Side-chain replacements in a nanobody against magnesium-dependent phosphatase P8B7.31

The target, magnesium-dependent phosphatase P8B7.31 from Dikarya (possibly a single domain of it): MEARWPRLVVFDLDYTLWPLWVDTHVDPPLKRTQHINQVVDRGGQPLSFYDPVPEILFQLRQNNVKIGAASRTQAPSVAKQALAGLMITPPASQEPPVSALSLFDYMEIYPGSKVAHFRRLAQLSEIPFHDMLFFDDEHRNGT

The starting nanobody: DVQLQASGGGSVQAGGSLRLSCVASQNISNAMMLGWYRQVPGSQRERVAIILSRYAFYAGSVEGRFTISRDNAKNSIYLQMNNLKPEDSAVYYCRAFFRRTYWGQGTQVTVSS

Here is the predicted structure of the unmutated complex.
Amino acid sequence: MEARWPRLVVFDLDYTLWPLWVDTHVDPPLKRTQHINQVVDRGGQPLSFYDPVPEILFQLRQNNVKIGAASRTQAPSVAKQALAGLMITPPASQEPPVSALSLFDYMEIYPGSKVAHFRRLAQLSEIPFHDMLFFDDEHRNGT
Amino acid sequence: DVQLQASGGGSVQAGGSLRLSCVASQNISNAMMLGWYRQVPGSQRERVAIILSRYAFYAGSVEGRFTISRDNAKNSIYLQMNNLKPEDSAVYYCRAFFRRTYWGQGTQVTVSS
Repeated sequence: MEARWPRLVVFDLDYTLWPLWVDTHVDPPLKRTQHINQVVDRGGQPLSFYDPVPEILFQLRQNNVKIGAASRTQAPSVAKQALAGLMITPPASQEPPVSALSLFDYMEIYPGSKVAHFRRLAQLSEIPFHDMLFFDDEHRNGT
Repeated sequence: DVQLQASGGGSVQAGGSLRLSCVASQNISNAMMLGWYRQVPGSQRERVAIILSRYAFYAGSVEGRFTISRDNAKNSIYLQMNNLKPEDSAVYYCRAFFRRTYWGQGTQVTVSS
């Protein structure tokens, strides 16, 4: 097998790209700050991608790998606010930051079974499951 | 906490090879990203190679010469460096990302002309 990268990488959001649950830990709305890779909620709680996430997203894009989101969150609009508000750059880049949302080709963000998310992603992308890579947090502990 | 112990650095002549090793204190099979970075004094740390799941990605300056790999049974990350050049001289750091970033302490690589 000579595959360099899958055709589509799909990320869960909560505890995969950022260290919280947007439907539990965030008091919306989320607003940008002066800092890259940061939004804050109404109460001043910050949300940022985990440190390596921006680098990973840009590397996937540079290698022509499609990027998808699959999230079961009860707060789809807050999740999309976070992706739109998080401004990121490649490490050591002199280029202007971009909204992380602009890097996602597909988004399936709504409550329910992940089976529905993946069926929809395969349908929309026309990429079969064996050409996908999925990252997800198997940690389901409540707080 | 995850502890990362890097080793395998040293001095070699240009064209030579070295293999770096990084041993983690816990299972690395579920790490989202594993990688090797390098830094020369006065510069920012730069990416050399990363593994995302089973896929490897390389900086352009090392592609074709370096190979990153993992051995989950040994909780280890490797960097095989072939056809070394003087510009490869740096301190090399391994990195692991689970829910936080963890760095190894670094290992010096020096390539002489």

The site combined a hydrophobic patch (target Phe11, Ile56, Leu133 and Phe135), the N-terminal segment from Met1 to Pro6, and a helix carrying Glu55. The nanobody approached it with all three CDRs and part of its framework. Numbering is sequential along each chain, with no antibody scheme applied. Every structure and every effect on binding here was computed from a model's view of the interface, and none was measured.

The first variant was M32F+T101V. Binder Met32 lay against target Phe11 and Phe135, while binder Thr101 grazed target Asp51 and Pro52. The predicted effect was strongly negative, and the complex could not be placed reliably. A rigid ring may have fitted less well than flexible methionine, though either replacement could have been responsible.

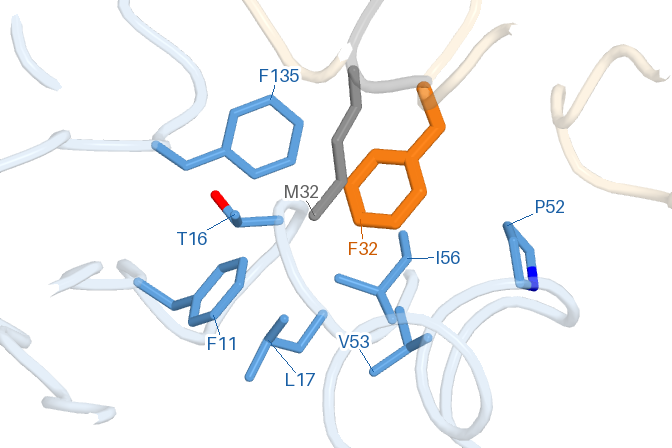
M32F near target Phe11, Ile56 and Phe135, with the old side chain gray, the new one orange and target residues blue. These views use one predicted model apiece and draw its polar contacts as dashes; the text follows the consensus of the predictions, so the two can differ.

R54T+T101F changed binder Arg54, which rested on target Met1, and the lightly engaged Thr101. It ranked far worse than the start. No dependable structure emerged to show whether shortening one side chain or enlarging the other mattered more.

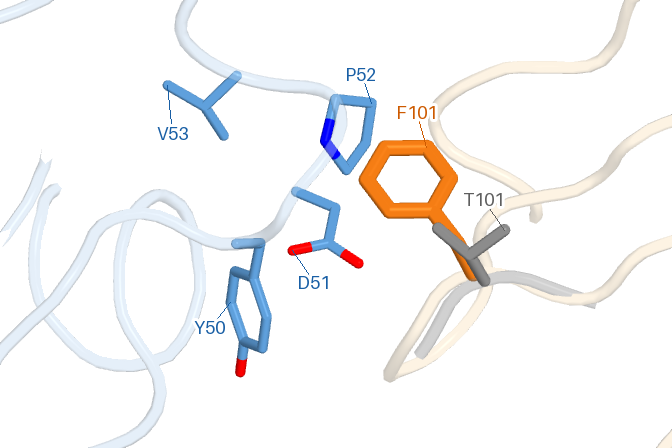
T101F laid onto the earlier pose, beside target Tyr50, Asp51 and Pro52.

R95N replaced the CDR3 arginine that formed a salt bridge with target Glu55. Predicted affinity decreased sharply, and the binding mode became uncertain. Asparagine is short and neutral, so loss of the charge pair was the likely cause.

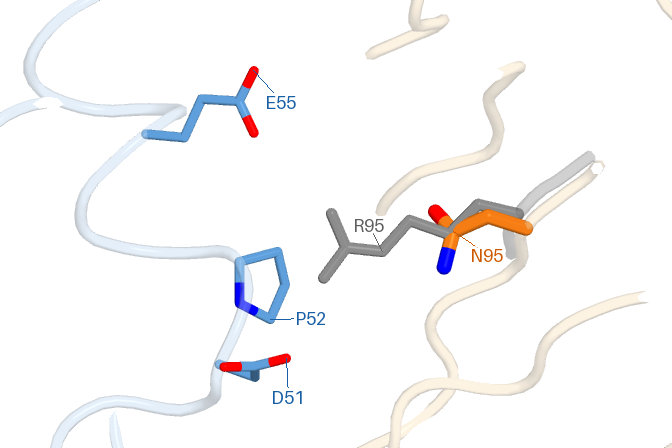
R95N near target Asp51, Pro52 and Glu55.

In L52W+F57P, both replacements fell in CDR2. Binder Leu52 had touched target Ile56 and Phe135, and binder Phe57 had touched target Trp5, Gln59 and Asn63. This variant ranked better and became the current lead. The nanobody shifted, with its Trp52 spanning target Val9, Phe11, Ile56, Leu60, Leu133 and Phe135, and its Pro57 meeting target Arg4 and Trp5. Binder Arg47 and Ile50 also reached that Trp5, while some contacts went, including a hydrogen bond from binder Tyr37 to target Glu55. The indole plausibly filled the hydrophobic patch more fully and proline may have stiffened the loop, but their contributions could not be separated.

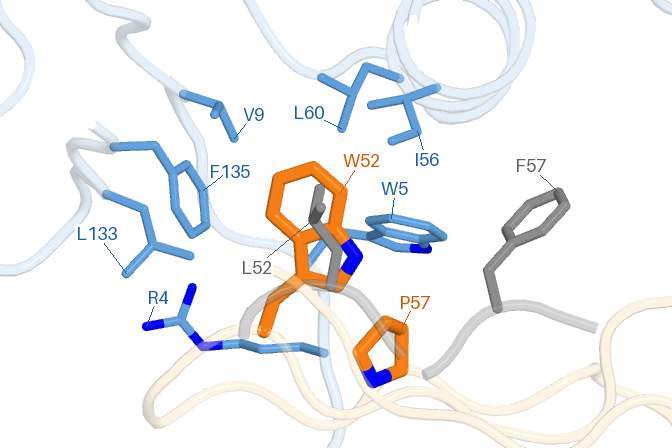
L52W+F57P among target Arg4, Trp5, Val9, Ile56, Leu60, Leu133 and Phe135.

Next came M32T+R54Y. In the current lead, binder Met32 touched target Phe135, and binder Arg54 hydrogen-bonded to the backbone of target His130 and paired main chain to main chain with target Glu2. By the model, this variant was much less likely to bind, and it had no well-defined position. Threonine offers less nonpolar surface and tyrosine lacks arginine's cluster of hydrogen-bond donors, so both were suspects.

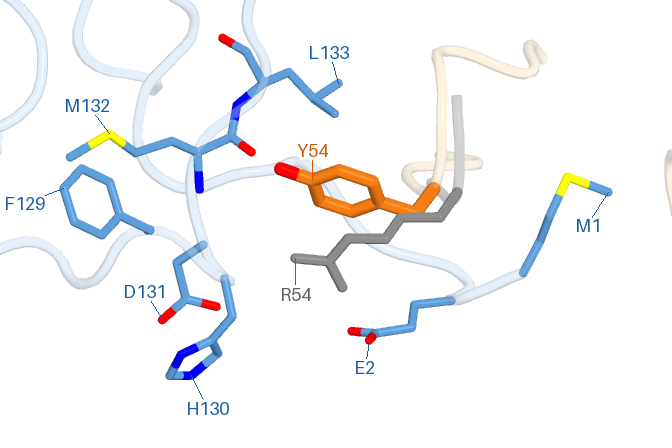
R54Y laid onto the earlier pose, near target Met1, Glu2 and His130.

M32V+R99N altered the same methionine and binder Arg99, which leaned on target Tyr50 and formed a salt bridge with target Asp137. The pair was expected to hurt badly. No trustworthy complex resulted, though the shorter side chains may have fallen short of their partners.

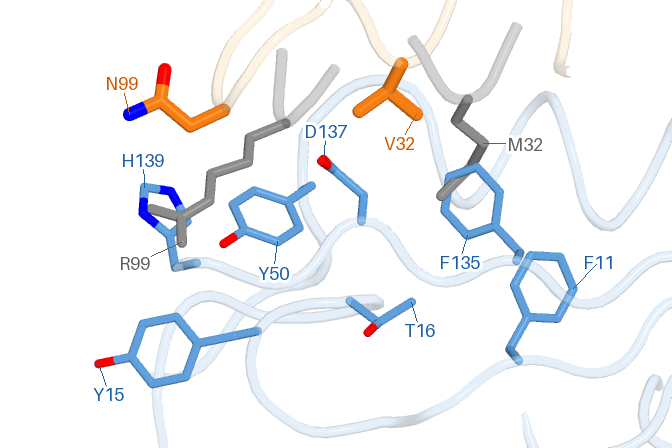
M32V+R99N with target Phe11, Tyr50, Phe135 and Asp137.

I51V+A56I involved two binder residues that touched target Met1, with Ala56 also making a backbone hydrogen bond to target Glu2. The variant ranked far below the current lead. Val51 only brushed the methionine, while Ile56 of the binder kept both of alanine's contacts. Binder Trp52 lost target Phe11, and binder Thr101 lost target Pro52. These modest changes did not explain so large a drop.

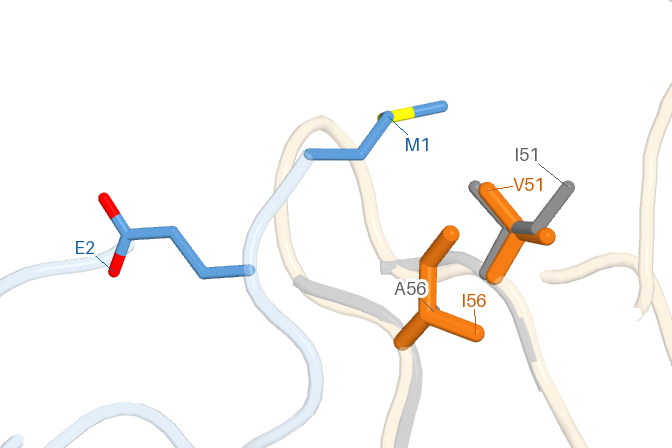
I51V+A56I beside target Met1 and Glu2.

Y55P replaced a binder tyrosine nestled among target Glu2, Arg4, Trp5, Pro6 and Leu133 and hydrogen-bonded to the backbone of target His130. Predicted affinity decreased steeply, with no convincing docking. Proline probably left this pocket underfilled and may have distorted CDR2.

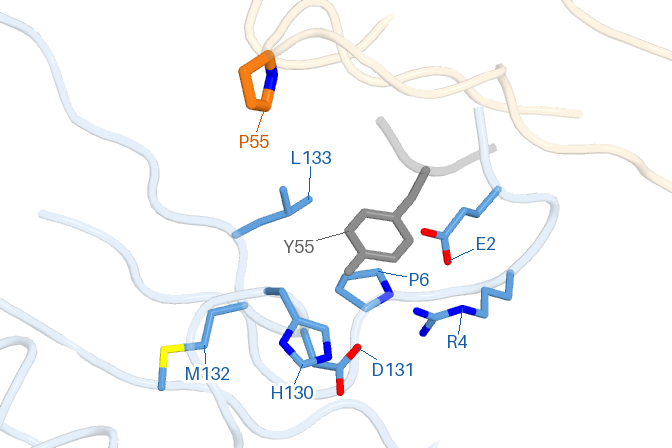
Y55P laid onto the earlier pose, among target Glu2, Arg4, Pro6, His130 and Leu133.

P57G+R99S changed binder Pro57, which sat on target Arg4 and Trp5, and binder Arg99, the partner of target Tyr50 and Asp137. The predicted effect was heavily negative, and the model could not settle on an arrangement. A looser CDR2, lost CDR3 contacts or both might have been the cause.

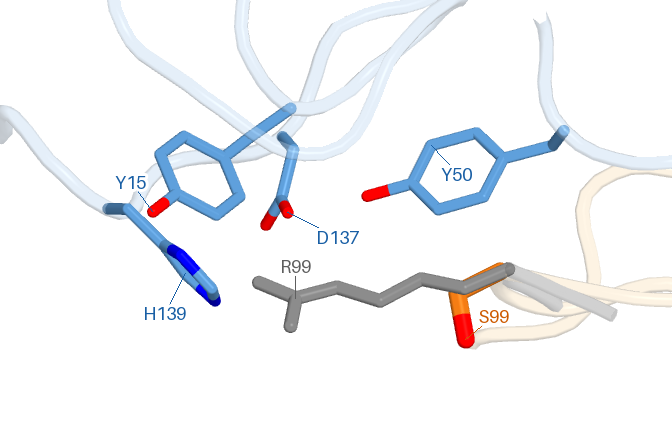
R99S laid onto the earlier pose, near target Tyr50 and Asp137.

R54Y+Y58R combined a change at binder Arg54, bonded to the backbones of target Glu2 and His130, with one at binder Tyr58, which covered target Ala3. It ranked much worse and gave no reliable structure. Tyrosine at 54 had now appeared in two poor variants, which was suggestive, although it was never tested alone.

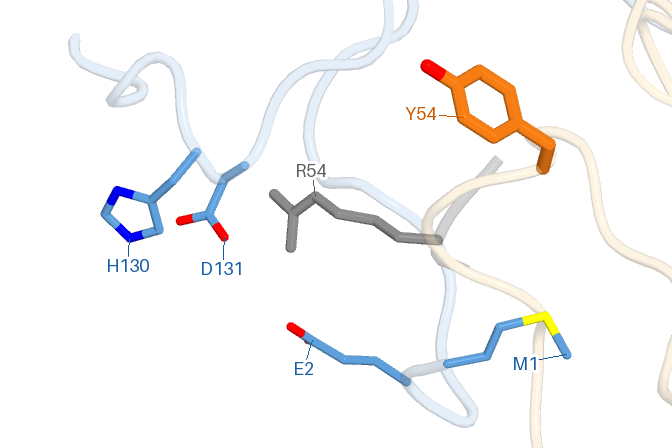
R54Y laid onto the earlier pose, with target Met1, Glu2, His130 and Asp131.

I51L+Y58L put leucines in place of the binder residues touching target Met1 and Ala3, respectively. Predicted affinity was essentially unchanged, and the current lead stayed. Leu51 still met the methionine, while Leu58 only skimmed the alanine. Binder Arg99 lost its salt bridge to target Asp137, but it and binder Thr101 gained backbone-mediated hydrogen bonds to target Asp51. Gains and losses may have cancelled, suggesting that neither that salt bridge nor the ring at 58 was indispensable.

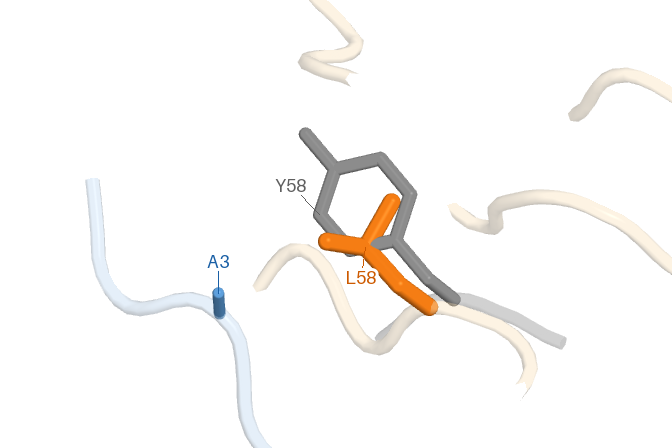
Y58L next to target Ala3.

A56H+T101D replaced binder Ala56, which sat against target Met1 and Glu2, and binder Thr101, which touched target Pro52. By the model, binding became far less likely, and no clear complex formed. Histidine might have crowded the target's N-terminus, or aspartate might have been repelled by nearby target Asp51.

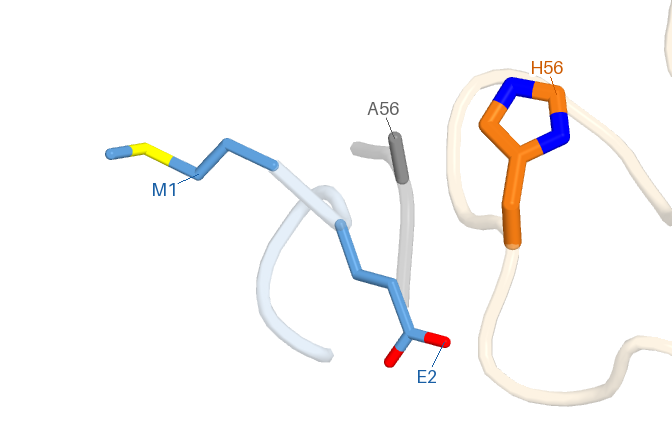
A56H beside target Met1 and Glu2.

P57W changed only the binder proline resting on target Arg4 and Trp5. It was expected to hurt greatly, and the nanobody's placement became uncertain. Phenylalanine had been accommodated here alongside Leu52, so the shifted arrangement with Trp52 perhaps left too little room for a large ring or relied on proline's rigidity.

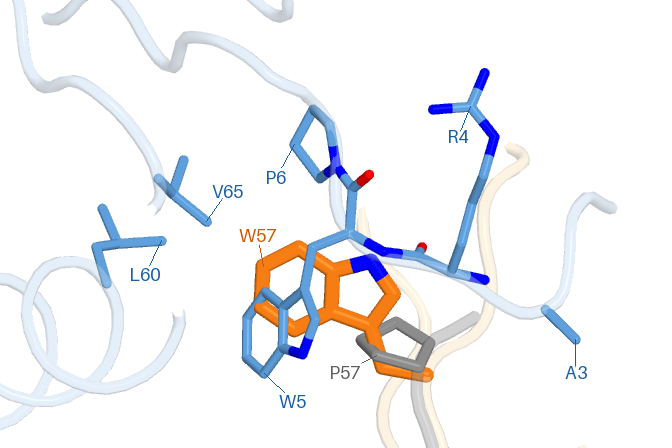
P57W laid onto the earlier pose, near target Arg4, Trp5, Pro6 and Leu60.

Y55F removed the hydroxyl from binder Tyr55, which sat between the target's N-terminal segment and Leu133 and bonded to the backbone of target His130. Predicted affinity increased, and this became the current lead. Phe55 gave up that bond, kept the packing and added target Asp131, while binder Arg54 gained a hydrogen bond to the backbone of target Phe129. Read alongside Y55P, this suggested that the ring mattered and the hydroxyl did not pay for its burial. Binder Trp52 lost target Phe11 and binder Thr101 lost target Pro52, so those contacts appeared dispensable.

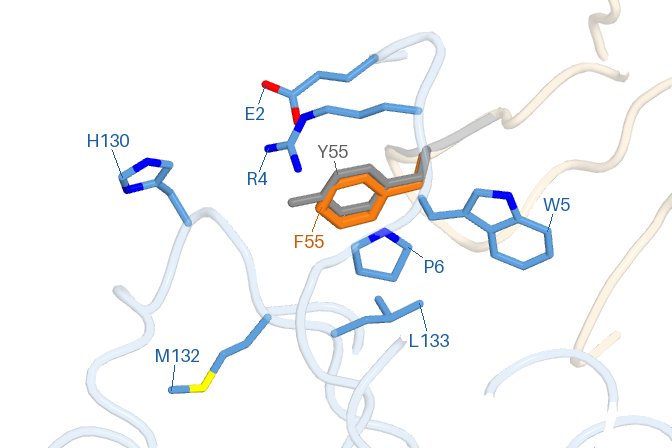
Y55F among target Glu2, Arg4, Trp5, Pro6, His130 and Leu133.

R95L swapped out the binder arginine paired with target Glu55. It ranked far worse than the current lead. Leu95 made no lasting contact with the target. With both a polar and a nonpolar neutral residue faring badly here, the long, positively charged side chain seemed to be what counted.

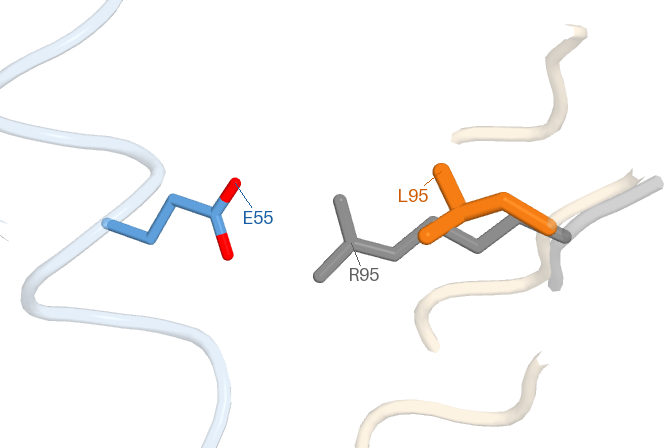
R95L with target Glu55.

S29P+R100K changed binder Ser29, which had no persistent target contact, and binder Arg100, which just reached target Asp51 and Pro52. The predicted effect was negative. Neither new residue engaged the target steadily, and the nanobody docked differently. Direct contacts explained little, although proline may have reshaped CDR1.

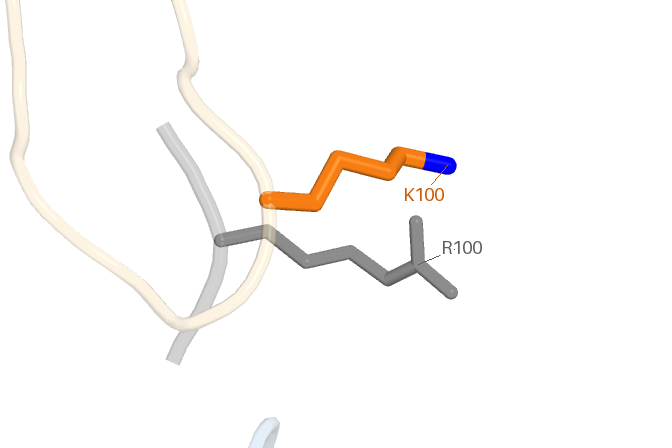
R100K with the old binder laid onto the new pose and no target residue close enough to draw.

R54I replaced binder Arg54, which by then hydrogen-bonded to the backbones of target Phe129, His130 and Met132, as well as Glu2. Predicted affinity decreased. Ile54 kept the main-chain bond to Glu2 but lost the others, and binder Thr101 regained target Pro52. Isoleucine has no side-chain donors, which probably accounted for the decline.

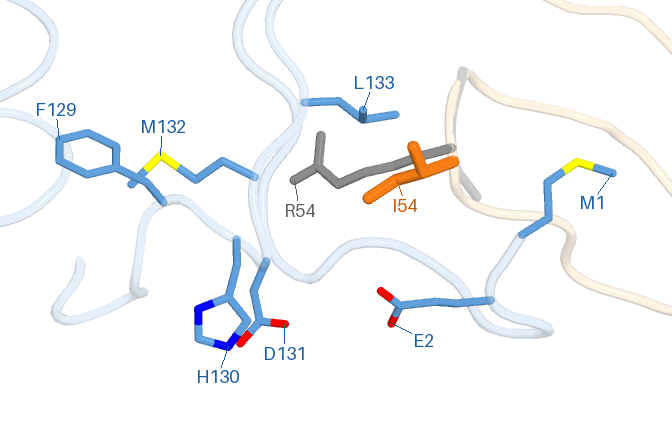
R54I near target Glu2, Phe129, His130 and Met132.

The best design overall carried L52W+F57P+Y55F. It ranked far better than the start, with a moderately confident predicted interface.

Its sequence: DVQLQASGGGSVQAGGSLRLSCVASQNISNAMMLGWYRQVPGSQRERVAIIWSRFAPYAGSVEGRFTISRDNAKNSIYLQMNNLKPEDSAVYYCRAFFRRTYWGQGTQVTVSS

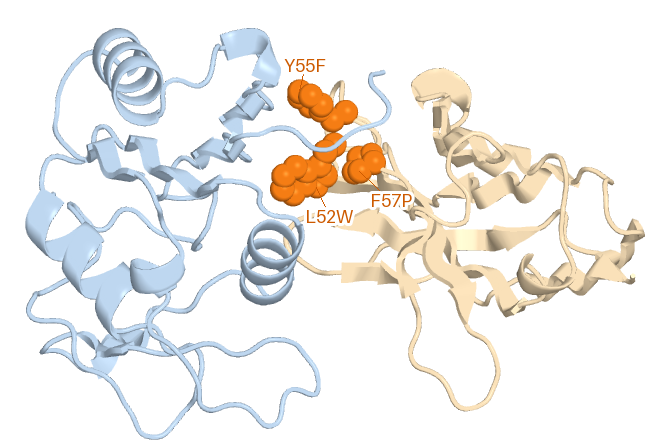
The final complex, with the target pale blue, the binder pale orange and the side chains that differ from the start as orange spheres.

The predictions favored a binder anchored through CDR2. That meant tryptophan at 52 against target Val9, Ile56, Leu60, Leu133 and Phe135, introduced together with proline at 57 against target Arg4 and Trp5, and phenylalanine at 55 between the target's N-terminal segment and Leu133. They also favored two binder arginines, one at 95 to pair with target Glu55 and one at 54 to donate hydrogen bonds to the target backbone from Phe129 to Met132. Binder positions 51 and 58 tolerated leucine together.

The clearest things to avoid, by the model, were neutral residues at binder 95, isoleucine at 54, proline at 55 and tryptophan at 57. Keeping binder Met32, Ala56, Arg99 and Thr101 also looked safer, but those were only ever changed in pairs, so the case for each was weaker.